# Editing a nanobody against an Endozoicomonas HPt domain-containing protein

The target is an HPt domain-containing protein from Endozoicomonas, possibly just one domain of it: MIDLGNLQQLTEGDAPLMKTLLDEFLNTTEEDLKCLDTAVEHEKSSEIASLAHRIKGSSMIVGASQLIQLTTELEEAGKQAENDKFSALLSDIRKCYNGVSEAIRNL

The starting binder is this nanobody, numbered sequentially rather than by an antibody scheme: QLQLVESGGGLVQAGGSLRLSCTASGSFLFMGWFRQGPGKEREFVASIIEAFGKTYYVDSVKGRFTISRDNAKNTLYLQMNSLKSEDTAVYYCAARYEDGTSSTTHWGKGTRVTVSS

Folding the sequences together gives this model.
Amino acid sequence: MIDLGNLQQLTEGDAPLMKTLLDEFLNTTEEDLKCLDTAVEHEKSSEIASLAHRIKGSSMIVGASQLIQLTTELEEAGKQAENDKFSALLSDIRKCYNGVSEAIRNL
Amino acid sequence: QLQLVESGGGLVQAGGSLRLSCTASGSFLFMGWFRQGPGKEREFVASIIEAFGKTYYVDSVKGRFTISRDNAKNTLYLQMNSLKSEDTAVYYCAARYEDGTSSTTHWGKGTRVTVSS
């Protein structure tokens, strides 16, 4: 789920900016998740950490707190090369993202 | 204790230019400029959002104002060209740190811009 109150504070309630940032979040995160699929498939742990960090930053802008938590976990797993965690975390992140993206599109 | 310090405000004739500066160190989710005109609420002017690698502007300043950052100097800039009397305001630097769950926006003291006709 998404916290629009955080985005409203960030933007001082500017509706055009809020819409722009939500659209940017969807576009960048969908692209990053595609790259993350490949990185997890090839167990590129440093790349996984970098992509998780990018998604975390985007999630902070729109206030997607569960996505922030999951991408923080994946970022740490990537830094520690904990390969056995990658697939499960990516699955959880995609589930969470699907819920967040649906919520944004129904605004 | 972090402080955001603006400078560069002043009196300028319509059509003129000013460059605002704001010194701030650290990693930010959001860095930007807001302004409060006489008898108005504070409004968004321009921002840099590093997560998206982009800059954003309110429509009324597009094409006239440019936001930029010099990371080596830890300084945020707002170049204001083709100034109009409606740009008269106190301009505030604002930042939100990249520190996880914090939603606190840090504000500078403001710098006054007066545009005379």

The structures and binding effects described here are plausible, but all are computed rather than measured.

## Trial 1

Q: Binder L29 touches target M60, F30 touches L10, A51 touches G57, and Y56 lies against L17, T20 and L21. Are L29I, F30I, A51V and Y56N together likely to hurt binding?

A: Yes, predicted binding falls sharply, and the starting design remains the running best. The variant cannot be placed reliably on the target. Taking an aromatic ring away from the target's leucines may be costly, but no edit can be singled out.

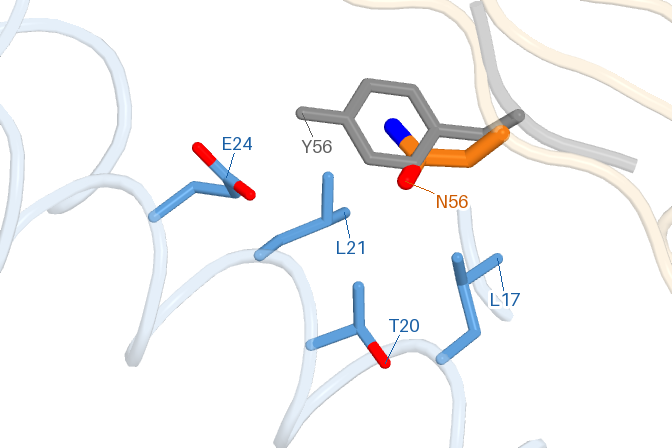
Y56N near target L17, T20, L21 and E24, with the old side chain gray, the new one orange and target residues blue. Here and below, any dashes link polar atoms that lie close in one sampled model; the text follows the consensus of the predictions, so the two can differ.

## Trial 2

Q: Binder I49 rests on target L21 and I61, while E98 hydrogen-bonds to target H53. In which direction do I49W and E98S move affinity?

A: Predicted affinity drops steeply, and neither edit is kept. No dependable bound structure emerges. Tryptophan may be too bulky for the isoleucine's place, or serine too short to reach the histidine.

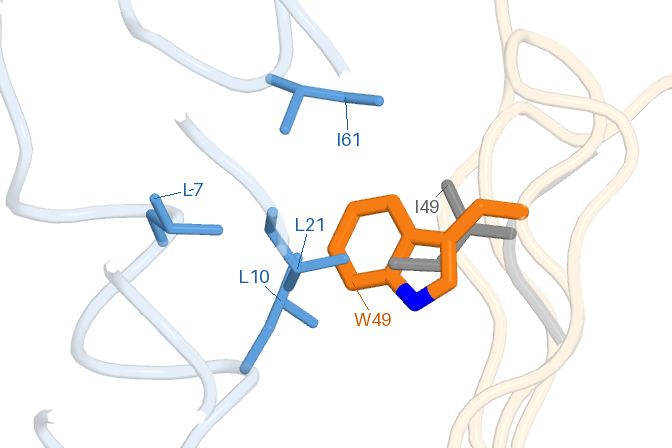
I49W beside target L7, L10, L21 and I61.

## Trial 3

Q: Binder F30 contacts target L10, and Y56 covers target L17, T20 and L21. How would binding shift with F30R and Y56F?

A: It is predicted to weaken greatly, so both edits are dropped. The binder's position becomes uncertain. A charge beside a leucine could be unfavorable, though losing the tyrosine hydroxyl may also matter.

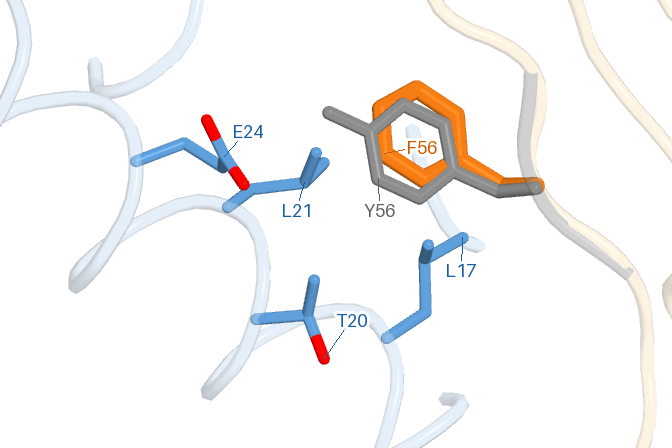
Y56F, with the variant laid onto the earlier design's pose, near target L17, T20, L21 and E24.

## Trial 4

Q: Binder L29 leans on target M60. Is L29D likely to harm the interaction?

A: No, predicted binding stays about the same, and the running best keeps its leucine. The aspartate touches target I61, while binder R96 trades its hydrogen bond to target N6 for one to the backbone of M60. Tolerance of such different chemistry suggests that position 29 contributes little.

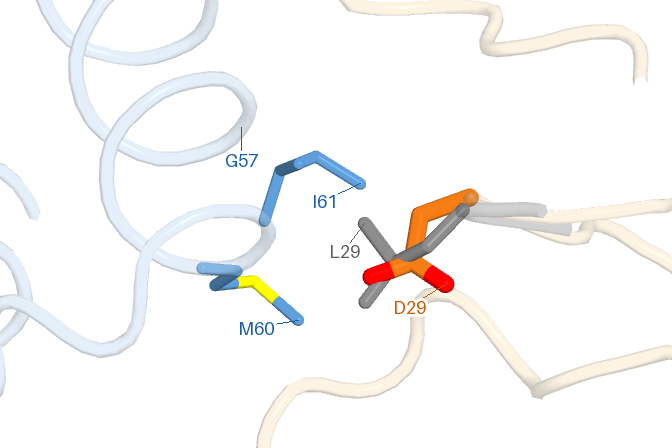
L29D alongside target G57, M60 and I61.

## Trial 5

Q: Binder Y56 lies along a target helix at L17, T20 and L21. Which way does Y56W send affinity?

A: Far downward, by prediction, so tyrosine stays. Without a trustworthy model of the complex, contacts cannot explain the loss. This edit stands alone, however, so being aromatic is apparently not enough here: tyrosine's shape, its hydroxyl or both may be needed.

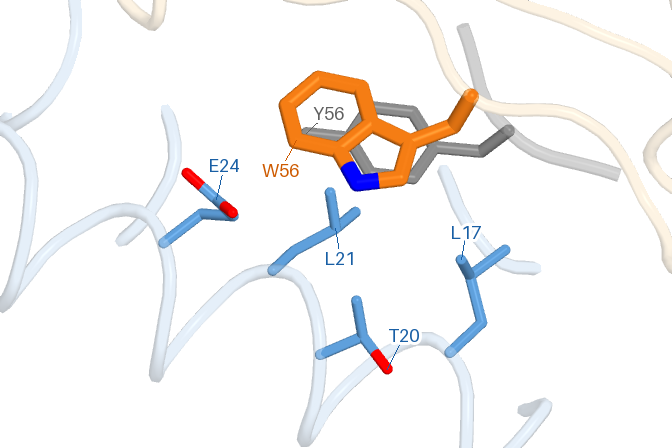
Y56W with target L17, T20, L21 and E24.

## Trial 6

Q: Binder A51 sits against target G57. What happens to binding with A51I?

A: It is predicted to strengthen, and A51I joins the running best. Isoleucine still touches G57 and also reaches target R54. Elsewhere, binder F34, F44 and F52 gain contacts with target T11, D14 and T28, respectively. Glycine has no side chain, so it probably leaves a hollow on the helix that isoleucine fills better than alanine.

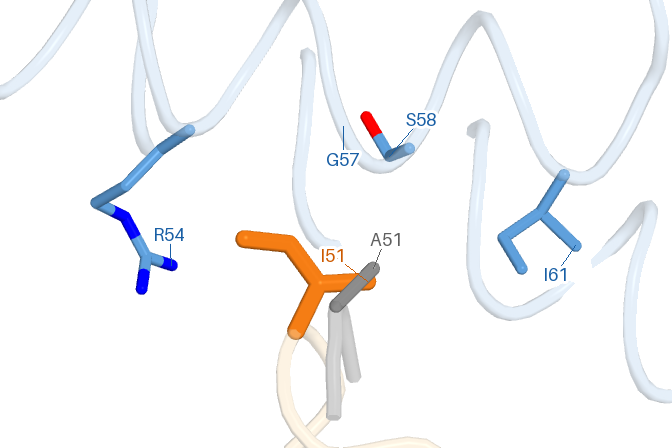
A51I among target R54, G57, S58 and I61.

## Trial 7

Q: The ring of binder F30 meets target L10. Should we expect F30A to hurt?

A: No, computed binding hardly changes, and the edit is not adopted. Alanine only grazes target L10 and I61. Among other shifts, binder F34 now touches L10, and binder E98 loses its hydrogen bond to target H53. The ring seems dispensable, perhaps because neighbors compensate.

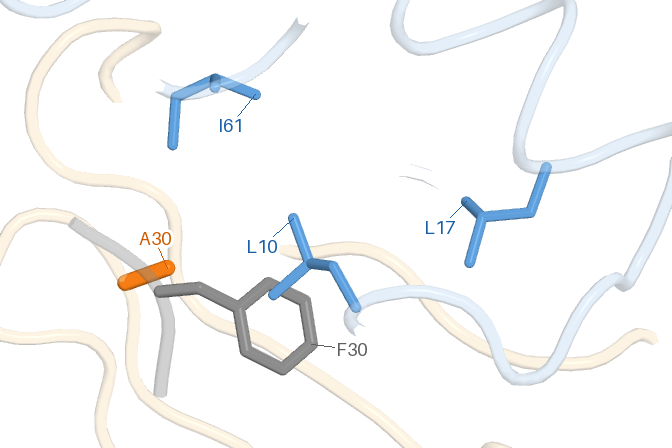
F30A near target L10, L17 and I61.

## Trial 8

Q: Binder R96 hydrogen-bonds to target N6 and lies against L10. Does R96L move affinity up, down or neither?

A: Predicted affinity rises, and R96L is carried forward. Leucine gives up the hydrogen bond but contacts both target L10 and I61. Several surrounding contacts rearrange, and binder E98 gains a salt bridge with target K56. This hydrophobic patch probably accepts leucine more readily than a charged group that prefers water.

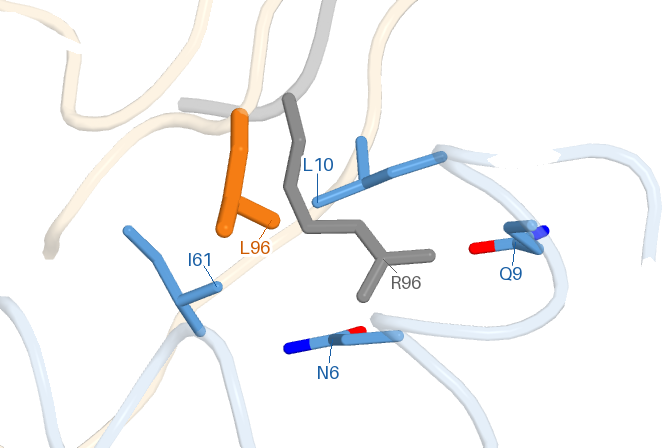
R96L beside target N6, Q9, L10 and I61.

## Trial 9

Q: Binder S102 only brushes target M60. How would binding respond to S102R?

A: It is not expected to shift, and the running best is unchanged. Arginine makes similarly faint contact with M60. The position probably faces mostly solvent, where a long, charged side chain costs little and adds little.

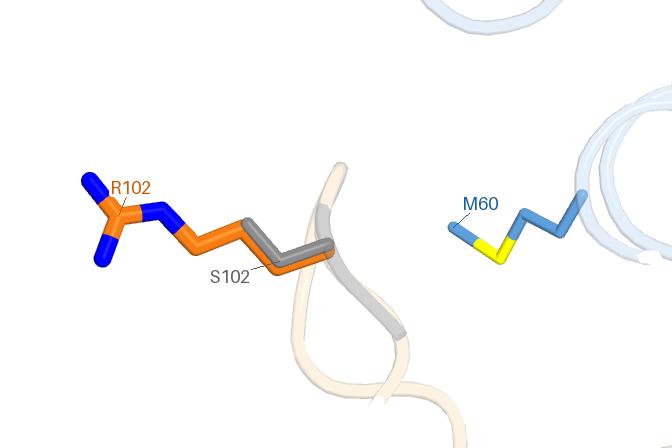
S102R next to target M60.

## Trial 10

Q: Binder F52 nestles among target L21, E24, F25, T28 and S58. Is F52R likely to damage the interaction?

A: Yes, the predicted damage is severe, and phenylalanine stays. Of those partners, arginine retains only T28. It forms a salt bridge with target D32 but also approaches the positive charge of target R54, and binder I49 loses touch with target L21. Lost hydrophobic packing and charge repulsion likely outweigh the new bridge.

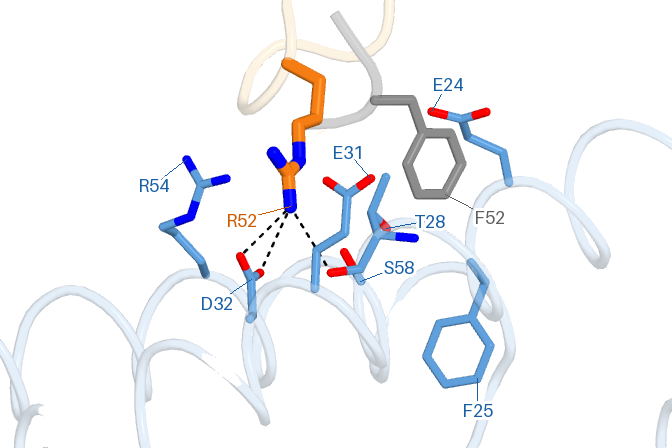
F52R amid target E24, F25, T28, E31, D32, R54 and S58.

## Trial 11

Q: Binder F30 touches target L10, and F52 fills the site at target L21, E24, F25, T28 and S58. Binder S102 skims target M60, while S103 contacts M60 and hydrogen-bonds to target N6. Where do F30M, F52Y, S102Y and S103D take affinity?

A: Predicted affinity falls a long way, and all are discarded. M30 keeps L10. Y52 hydrogen-bonds to S58 but loses L21 and F25, Y102 finds no lasting partner, and D103 scarcely reaches N6. The salt bridge from binder E98 to target K56 also disappears. Poorer packing and lost polar contacts may both contribute, but the edits' shares are unknown.

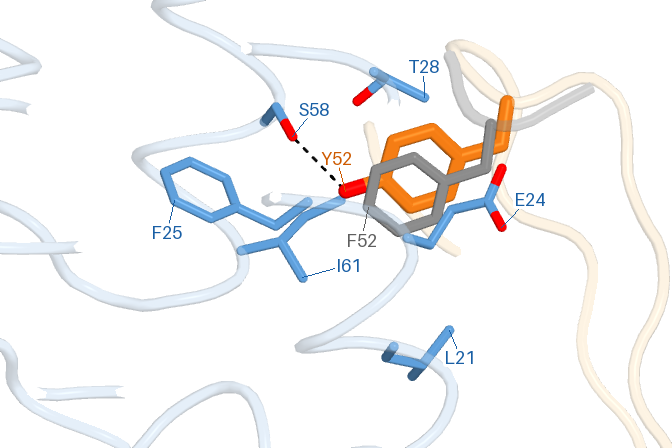
F52Y with target L21, E24, F25, T28, S58 and I61.

## Trial 12

Q: Binder T101 rests against target T72. How would T101N change binding?

A: Little change is predicted, so the running best stands. Asparagine keeps the T72 contact, and binder L29 picks up target I61. Either small polar side chain seems adequate here.

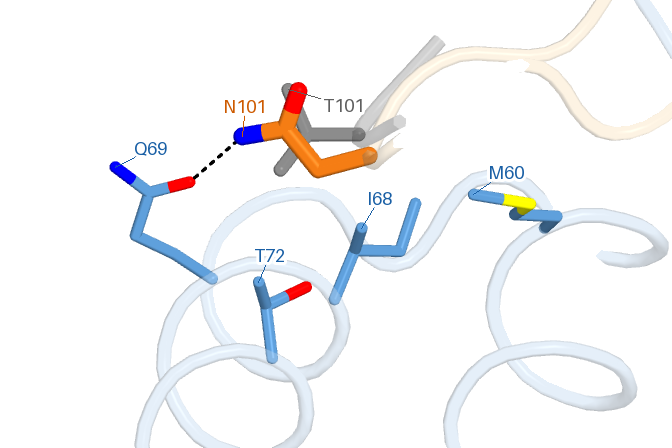
T101N near target M60, I68, Q69 and T72.

## Trial 13

Q: Binder F30 meets target L10, T101 meets T72, and S102 grazes M60. Binder F52 contacts target L21, E24, F25, T28 and S58. Are F30V, F52W, T101N and S102R likely to hurt binding?

A: No, they are predicted to help, and all four enter the running best. W52 keeps the phenylalanine's partners, adds target I61 and hydrogen-bonds to S58. V30 touches L10 and I61, while N101 and R102 keep their predecessors' contacts.

Tryptophan can donate a hydrogen bond while offering a broad hydrophobic face. Since T101N and S102R each changed little alone, F52W and F30V are the likelier contributors, though neither is isolated.

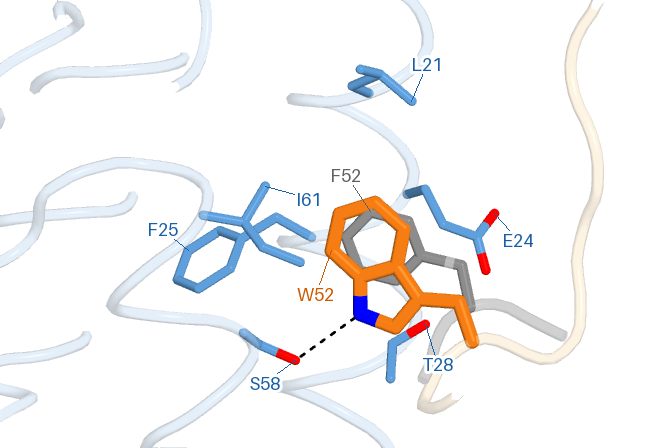
F52W among target L21, E24, F25, T28, S58 and I61.

## Trial 14

Q: Binder F28 has no consistent target partner, and binder T105 hydrogen-bonds to target Q9. In which direction do F28T and T105V shift affinity?

A: Upward, by prediction, and both are kept. Position 28 still makes no stable contact, whereas V105 fits against target N6, Q9 and L10. Binder W107 now hydrogen-bonds to Q9, although the backbone of binder G100 loses its bond to target K56. Valine resembles threonine in shape and may add nonpolar packing while Q9 stays satisfied, but an indirect effect of F28T remains possible.

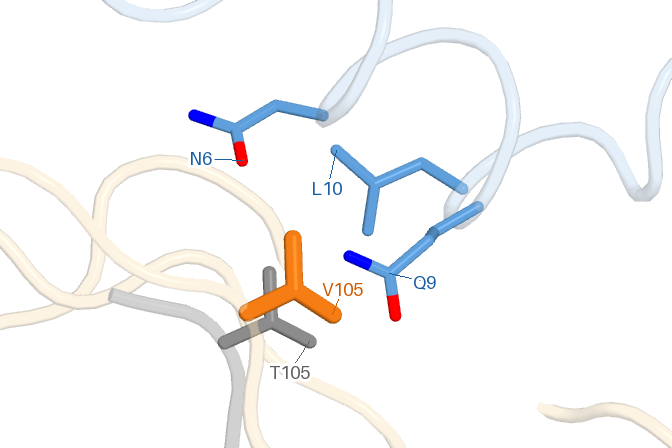
T105V beside target N6, Q9 and L10.

## Trial 15

Q: Binder L29 now contacts target G57 and M60. How would binding shift with L29T?

A: Modelled binding holds about level, and leucine is retained. Threonine makes no persistent contact, while small gains and losses appear elsewhere. As with aspartate, the result suggests that the interface depends little on this side chain.

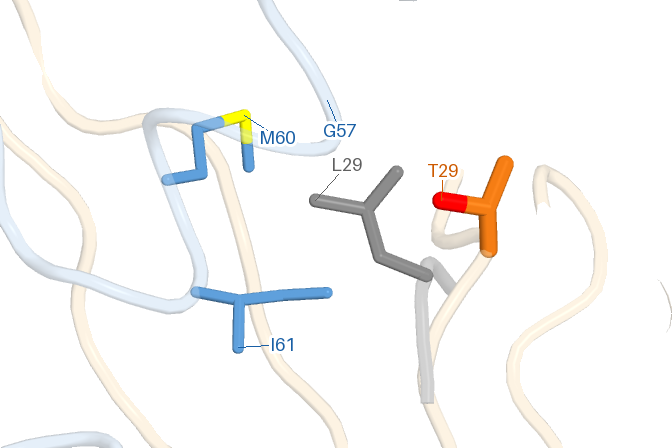
L29T alongside target G57, M60 and I61.

## Trial 16

Q: Binder S103 hydrogen-bonds to target N6 and touches M60. Is S103T likely to weaken the interaction?

A: No, predicted binding is much the same, and the edit is left out. Threonine preserves both contacts, probably because it also carries a hydroxyl. Binder N101 gains hydrogen bonds to target K56 and T72, a reminder that extra modelled contacts need not improve a design.

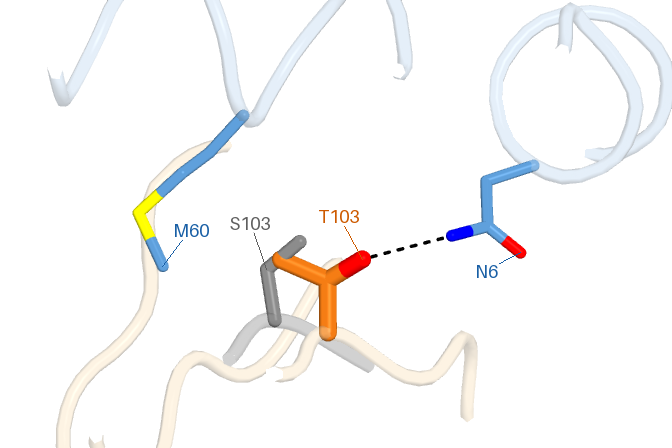
S103T with target N6 and M60.

## Trial 17

Q: Binder G100 lightly touches target K56 and M60, and binder N101 contacts target T72. Which way do G100A and N101H move affinity?

A: Predicted affinity barely moves, and the running best is unchanged. Alanine remains as marginal as glycine, and histidine only skims target M60, I68 and T72. The backbone of binder S103 gains a hydrogen bond to target N6. Both edited positions appear to lie on a tolerant rim.

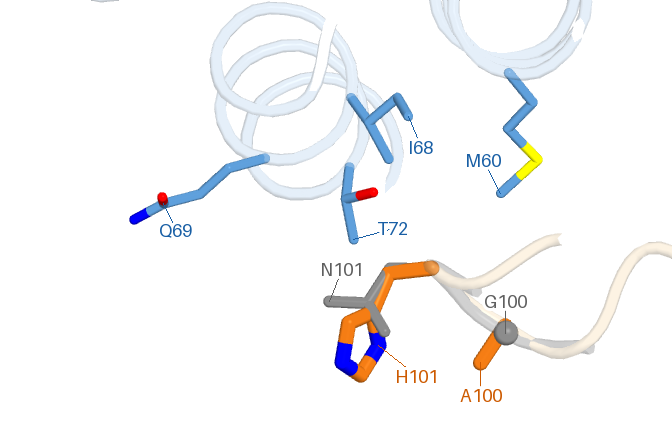
N101H and G100A near target M60, I68, Q69 and T72.

## What this target wants

The overall best is the design from trial 14, carrying F28T, F30V, A51I, F52W, R96L, T101N, S102R and T105V. It is predicted to bind far better than the start, and its interface is modelled with confidence.

Its sequence is: QLQLVESGGGLVQAGGSLRLSCTASGSTLVMGWFRQGPGKEREFVASIIEIWGKTYYVDSVKGRFTISRDNAKNTLYLQMNSLKSEDTAVYYCAALYEDGNRSTVHWGKGTRVTVSS

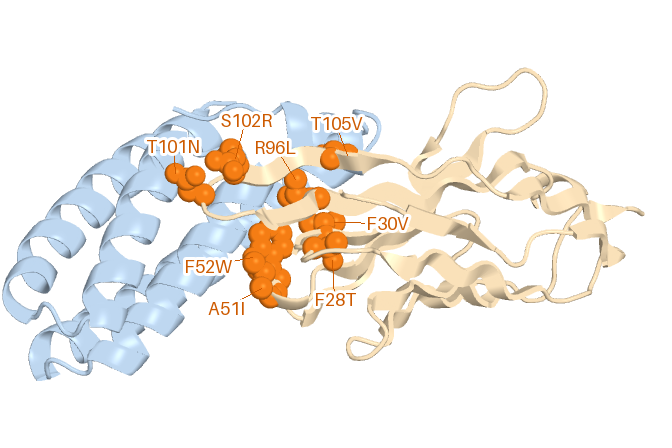
The final complex, with the target pale blue, the binder pale orange and side chains that differ from the start as orange spheres.

The predictions favor hydrophobic coverage of the target's helices. Binder position 52 suits a large, mostly nonpolar aromatic against target L21 and F25, with tryptophan also bonding to S58. Isoleucine at 51 covers target G57, leucine at 96 meets target L10 and I61, and tyrosine at 56 lies along target L17, T20 and L21. Valines at 30 and 105 also suit the L10 patch, though their support comes from combined edits.

Around this core, the best model has salt bridges from binder R42, K54 and E98 to target E12, E24 and K56, respectively, and hydrogen bonds from binder S103 and W107 to target N6 and Q9. Binder positions 29 and 100 to 102 appear more forgiving.

The predictions argue against arginine at binder position 52 or 96, against replacing binder Y56 and, less certainly, against extra bulk at 49. They favor keeping the hydrophobic packing intact over trading it for a new salt bridge or hydrogen bond.